Reshaping a minibinder against a bacterial tetraphosphatase

A tryptophan in a proline-rich loop is the landmark of this site on bacterial bis(5'-nucleosyl)-tetraphosphatase (symmetrical). Helices bearing methionines, tyrosines and charged side chains lie around it. All structures and binding changes described here came from computation, not experiment.

Target sequence: MIDLTQLKSGLTLTGDIAADATAFLQLHDFPKTAAHVGDVAREAGKLALRYGADVQDAQAAGWLHDISVVIPNHERIAAAQAWEVPILPAEQTFPMIIHQKLSVVMARALFGVQDEAILSAIGCHTTLKRDASVLDKIVYVADKIAWDQPGTPPYYEDIIAALDQSIDHAAFVYARYLWEMRDQLRVLHPWAQDAYEDLYRHLVG

Starting binder, 78 residues: GDSDSSDPDYLKVVRKLLRRLREILADDDDDEEEADSEFWSAFAKILALFRQNGDDEDSEEYKELKKLQRRAAALFGR

Co-folded model of the target and the binder:
Amino acid sequence: MIDLTQLKSGLTLTGDIAADATAFLQLHDFPKTAAHVGDVAREAGKLALRYGADVQDAQAAGWLHDISVVIPNHERIAAAQAWEVPILPAEQTFPMIIHQKLSVVMARALFGVQDEAILSAIGCHTTLKRDASVLDKIVYVADKIAWDQPGTPPYYEDIIAALDQSIDHAAFVYARYLWEMRDQLRVLHPWAQDAYEDLYRHLVG
Amino acid sequence: GDSDSSDPDYLKVVRKLLRRLREILADDDDDEEEADSEFWSAFAKILALFRQNGDDEDSEEYKELKKLQRRAAALFGR
């Protein structure tokens, strides 16, 4: 069973989320993820400034959105059970998705984050959700733009163009992309379906 | 013998790696994190081979690479 106290052993929190998240991920031997969350935090801050959300909140959510990477994928369901995180059937089918919920627990317990707006953005950064806040959408979009894989994301140009319209249109680009690909996924998470339907109703009709 | 037998050696490597990418995406039983990591490592190798040999973005191999990228990005939550 993964113990939250053991996860932060050797870590001294400074109160600077960027430094603390970096130190934590480096302590656990995830330097690529440390770089990725820094890129996402930078992009989220830019979007927050552009769309009138709190820049520091967006940056904090970006820095912390993937801290659960330190939990091996095959241990994530057990960690969720131990931490009393509700597990949906889709998350049992594809455990990688539950990392967004595990990151919320870790942000709260290890990094002392109490702001529910920040925790919401972390907790739906992969799937989004129905009735998502502006901050939720900013972090969701920032994560897709500042992607940590080779090459350019397949939806990149469409997201960039949609940002000229609104953060909602940008989020919809990715939500629609998942919806269109749904028959090729191991599972479509119900929050991702909710997000697509909600954005479709607002933007299309 | 067809046009594939006369192709440059790097395209033979690309096709082997593309086959591996298809296998990774088709295997439901693998650990998702390991599949994710292996996919993008092989993907990066293919991109490097195209870059080193004068990209042919109109080739069937490059088009398939982009199609697999779209599928993998969705599958792994990227």

The binder's second helix lay against the target's W147 to P150 loop and reached N73 and R76, while its third helix ran past P154, Y177 and M181. Each step altered the parent, the best design so far. Replaced residues always belong to the binder, and their partners to the target.

Step 1 combined A44Y and L75Y. In the second helix, A44 rested on P150; in the third, L75 touched L185 and R186. The predicted loss was large. No reliable pose emerged, so crowding by either tyrosine was only a possible explanation.

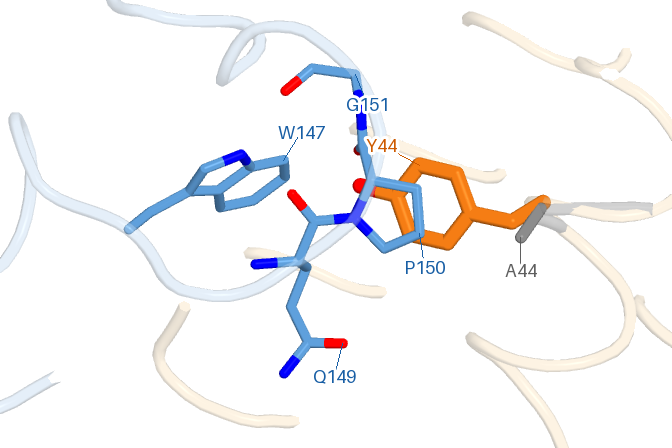
A44Y overlaid on the parent's pose near W147, Q149 and P150, with the old side chain gray, the new one orange and target residues blue. Dashes in these pictures mark polar contacts in a single prediction; a bond that most other predictions lack is treated as absent in the text.

Step 2 made R71I and A73T in the third helix, where R71 lay against M181 and Q184, and A73 against W147 and P154. Computed binding went up, and this became the parent. I71 kept the same partners, while T73 added Y155 and Y177. Threonine may have filled spare room among the rings, and isoleucine may have suited the nonpolar methionine, but their effects were not separated.

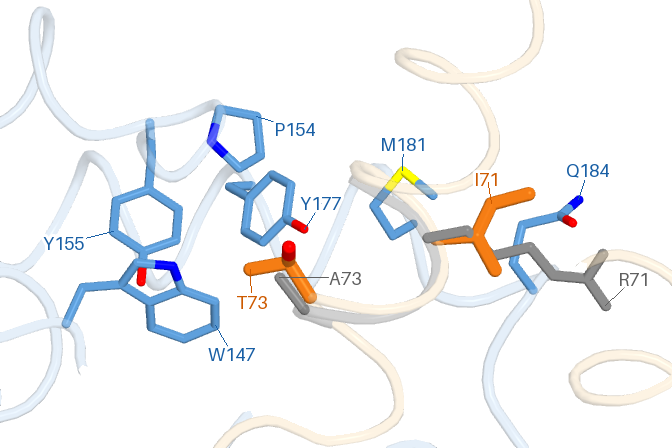
A73T and R71I beside target W147, P154, Y155, Y177, M181 and Q184.

Step 3 brought E32Q, L47M and F76L. E32 had hydrogen-bonded to N73, touched F94 and formed a salt bridge with R186; L47 met P150, and F76 grazed M96. The modelled interface deteriorated. In a shifted pose, Q32 bonded to R76, M47 had no lasting partner and L76 remained peripheral. The binder's E33 lost its salt bridge to R76, which may have contributed.

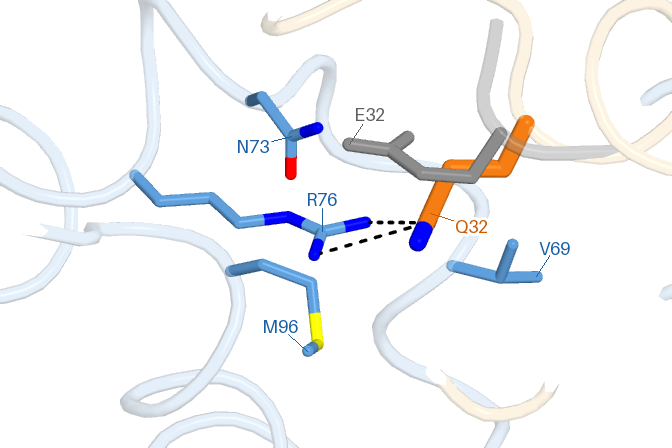
E32Q near target N73, R76 and M96, with the old binder overlaid on the new pose.

Step 4 paired E33K with R78I. E33, in the second helix, contacted N73 and formed that salt bridge to R76, while the terminal R78 bonded to T126 through its backbone. The variant was predicted to bind far worse. K33 moved to F30, and I78 settled among F94, M96, I97 and T126. Those new contacts probably could not offset placing a positive charge near the target's arginine.

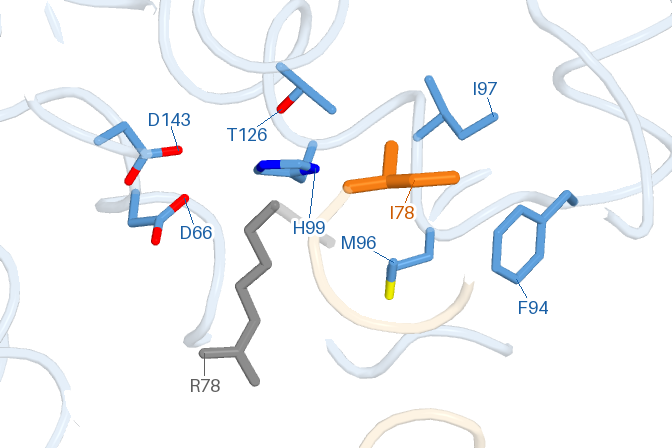
R78I among target F94, M96, I97, H99 and T126.

Step 5 tried W40F and I71L. W40 covered W147, Q149 and P150 from the second helix, and I71 touched M181 and Q184. The predicted effect was strongly negative. Both new residues kept those partners, but the pose moved and the binder's E33 left N73. The local contacts did not explain so large a loss.

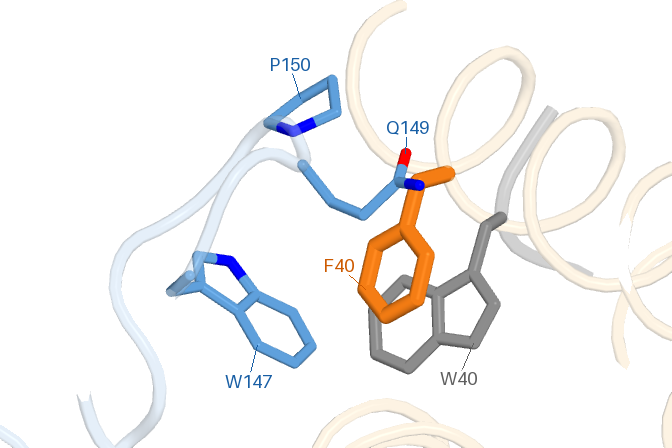
W40F against target W147, Q149 and P150.

Step 6 introduced D28E, in the loop before the second helix, and F76Y, in the third helix. The old residues only brushed R186 and M96, respectively. A predicted gain made this the new parent. E28 now packed against R186, and the backbone of the binder's L25 also bonded to that arginine, while Y76 stayed marginal. Glutamate's longer reach was a plausible reason, though it was not tested alone.

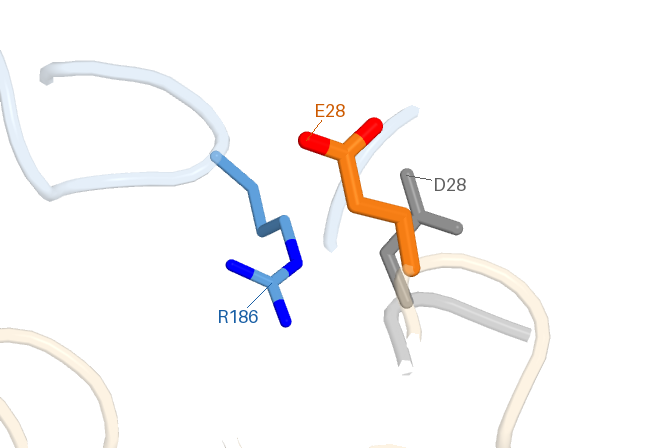
D28E beside target R186.

Step 7 combined E33P and T73S. E33 was paired with R76 and touched N73, and T73 nestled among W147, P154, Y155 and Y177. Computed binding fell sharply. P33 had no salt bridge and hardly reached N73, and S73 retained only P154. Losing either the charge or threonine's methyl group could have been costly.

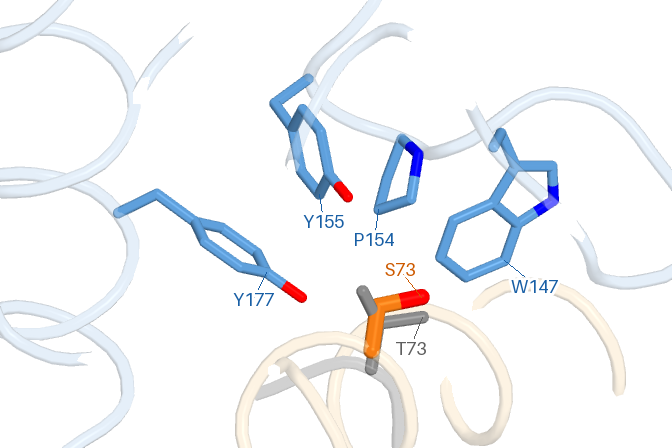
T73S near target W147, P154, Y155 and Y177.

Step 8 made E28S and E33K, replacing the glutamates that met R186 and R76. The modelled interface deteriorated greatly. S28 scarcely reached R186, and K33 again turned to F30. Every replacement of E33 had accompanied a large predicted loss, suggesting that its charge mattered, although each came with another change.

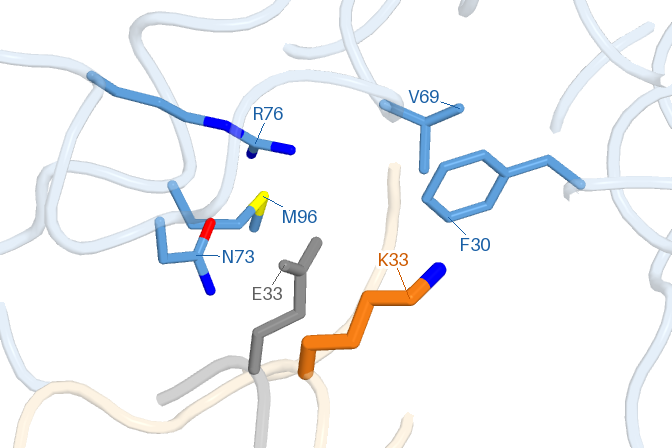
E33K near target F30, N73 and R76.

Step 9 joined E28Y, W40T and L75Y. E28 had leaned on R186, W40 on W147, Q149 and P150, and L75 on F94, L185 and R186. The result was a large predicted loss. The pose shifted, Y28 left R186, and T40 hydrogen-bonded to Q149 but lost W147. Y75 reached I97, T126 and the H189 backbone, yet more contacts apparently did not mean a better overall fit.

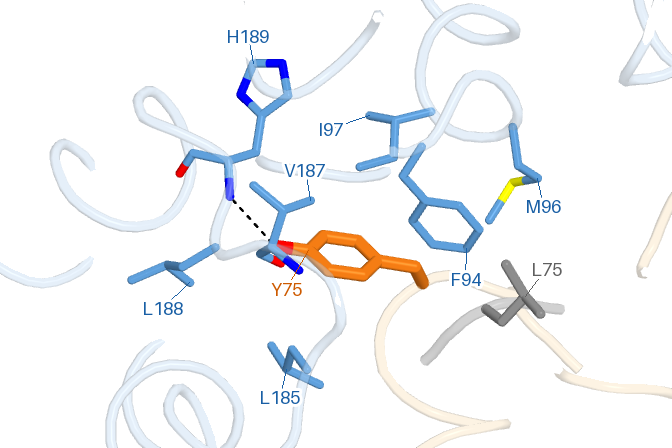
L75Y near target F94, I97, L185 and H189, with the old binder overlaid on the new pose.

Step 10 tested D27E and A74I. The loop residue D27 lightly touched R186, while A74, in the third helix, sat against Y177 and M181 with a backbone hydrogen bond to Y177. This design was predicted to bind much worse. E27 found no stable partner. I74 added L178 and L185 but lost the hydrogen bond as the pose moved, suggesting that its bulk displaced the helix.

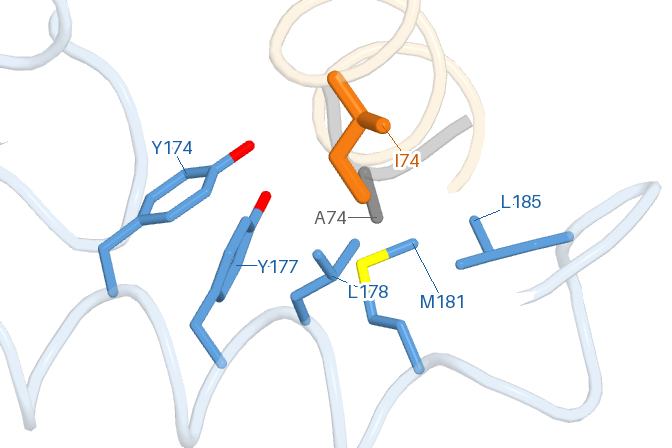
A74I among target Y177, L178, M181 and L185.

Step 11 made A74R and R78F, where A74 faced Y177 and M181, and R78 lay on H99 in the current parent. Computed binding dropped steeply. No dependable pose remained to inspect, but the result was again consistent with limited room at position 74.

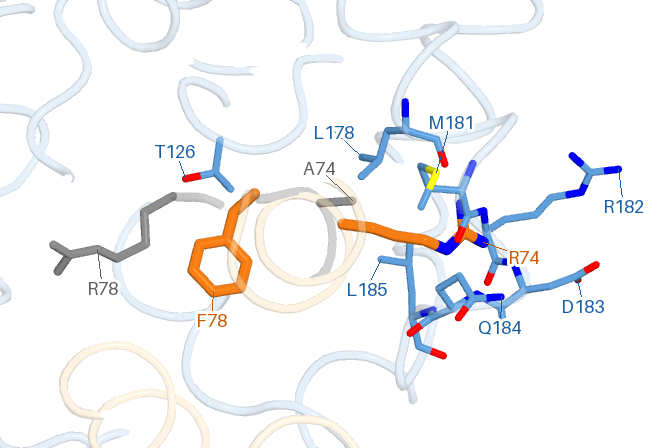
R78F and A74R overlaid on the parent's pose near target T126, L178, M181 and L185.

Step 12 was L75I alone, replacing the leucine against F94, L185 and R186. The modelled interface improved, and the replacement was carried forward. I75 kept L185 and R186 but gave up F94. The contacts offered no clear explanation; branching closer to the backbone may simply have fitted better.

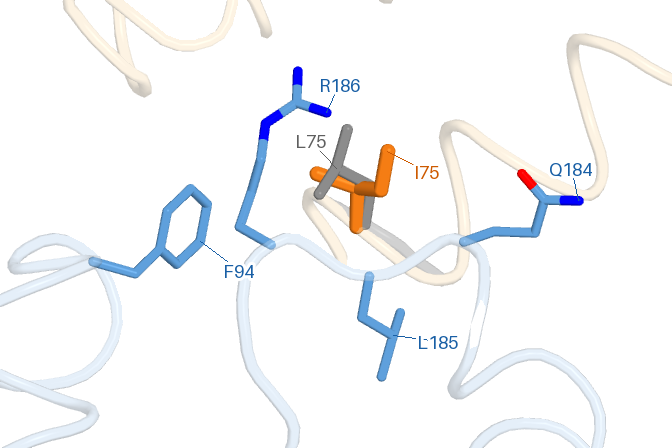
L75I beside target F94, L185 and R186.

Step 13 paired E32P with G77Q. E32 hydrogen-bonded to N73 and touched F94 and M96, while G77, in the tail, skimmed T126 and Y174. The predicted effect was negative. P32 kept F94 and M96 but lost the hydrogen bond. Q77 reached L178 and the V187 backbone, and the binder's I75 lost L185, so the added side chain may have disturbed nearby packing.

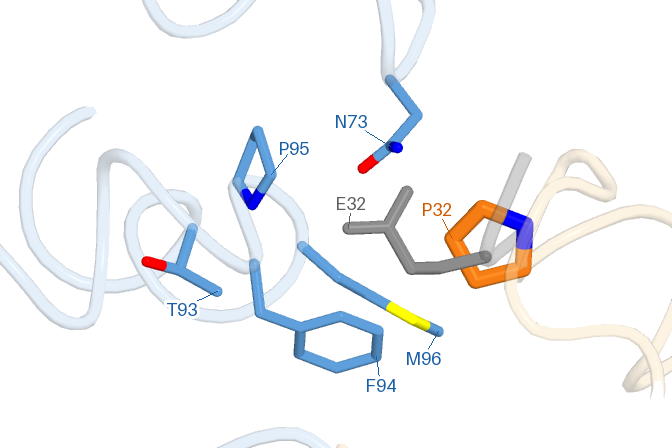
E32P near target N73, F94 and M96.

Step 14 combined E32P, D36R and W40F in the second helix. E32 met N73, F94 and M96, D36 touched M96, and W40 covered W147, Q149 and P150. Computed binding rose, giving a new parent. P32 and F40 retained those partners, while R36 touched Q149 and took over a salt bridge to D148 from the binder's R78. That pairing may have helped, though no variant isolated it. E32P and W40F had both appeared in predicted losses, which shows why a combined result cannot condemn each replacement.

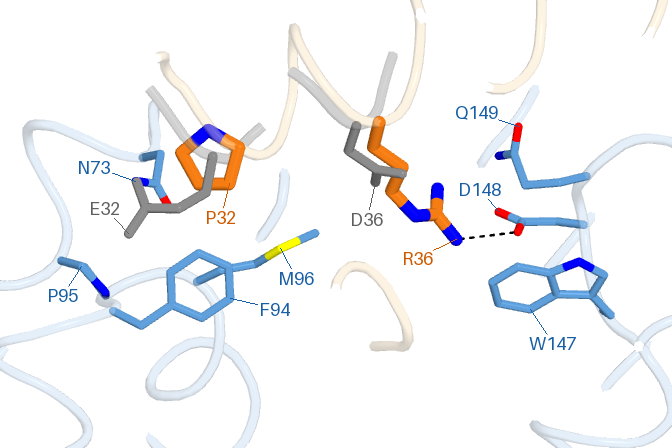
E32P and D36R near target N73, F94, M96, D148 and Q149.

Step 15 tried F43W, where the second helix's F43 rested on P150. Predicted binding was essentially unchanged, and the parent stayed. W43 touched G151 instead, apparently trading one loop contact for another.

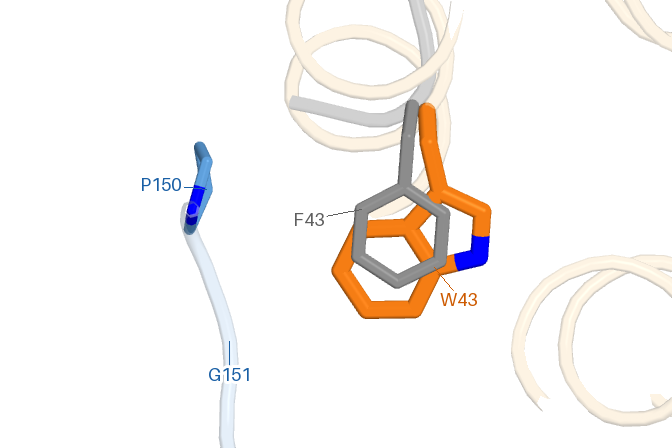
F43W beside target P150 and G151.

The best design came from step 14 and was predicted to bind far better than the start, with a confidently modelled interface. It carried D28E, E32P, D36R, W40F, R71I, A73T, L75I and F76Y.

Final sequence: GDSDSSDPDYLKVVRKLLRRLREILADEDDDPEEARSEFFSAFAKILALFRQNGDDEDSEEYKELKKLQRIATAIYGR

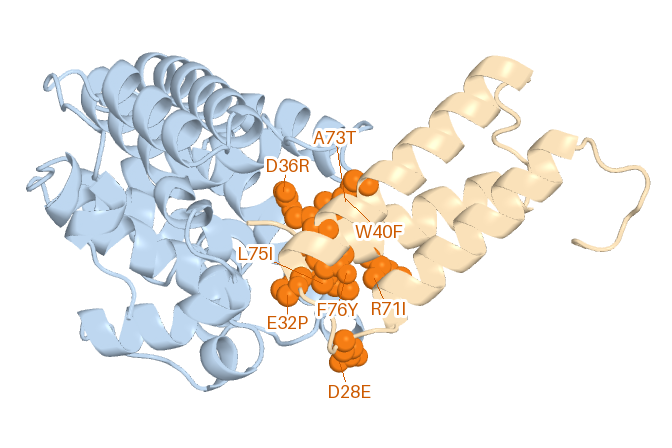
The final complex, with the target pale blue, the binder pale orange and side chains that differ from the start as orange spheres.

The predictions favor a binder that covers the target's W147 to P150 loop with aromatic side chains at 40 and 43, keeping alanine at 44. Along the third helix, they favor close nonpolar packing: isoleucine at 71 against M181, threonine at 73 among W147, P154 and Y155, alanine at 74 against Y177, and isoleucine at 75 against L185. Around these, the preferred design placed glutamates at 28 and 33 by the target's R186 and R76, arginines at 36 and 78 by its D148 and D66, and proline at 32 against F94 and M96. Most of these preferences were inferred from combined replacements. With that caution, the predictions argue against removing the negative charge at 33, shrinking 40 or 73 to a small polar residue, enlarging 44 or 74, and putting tyrosine at 75.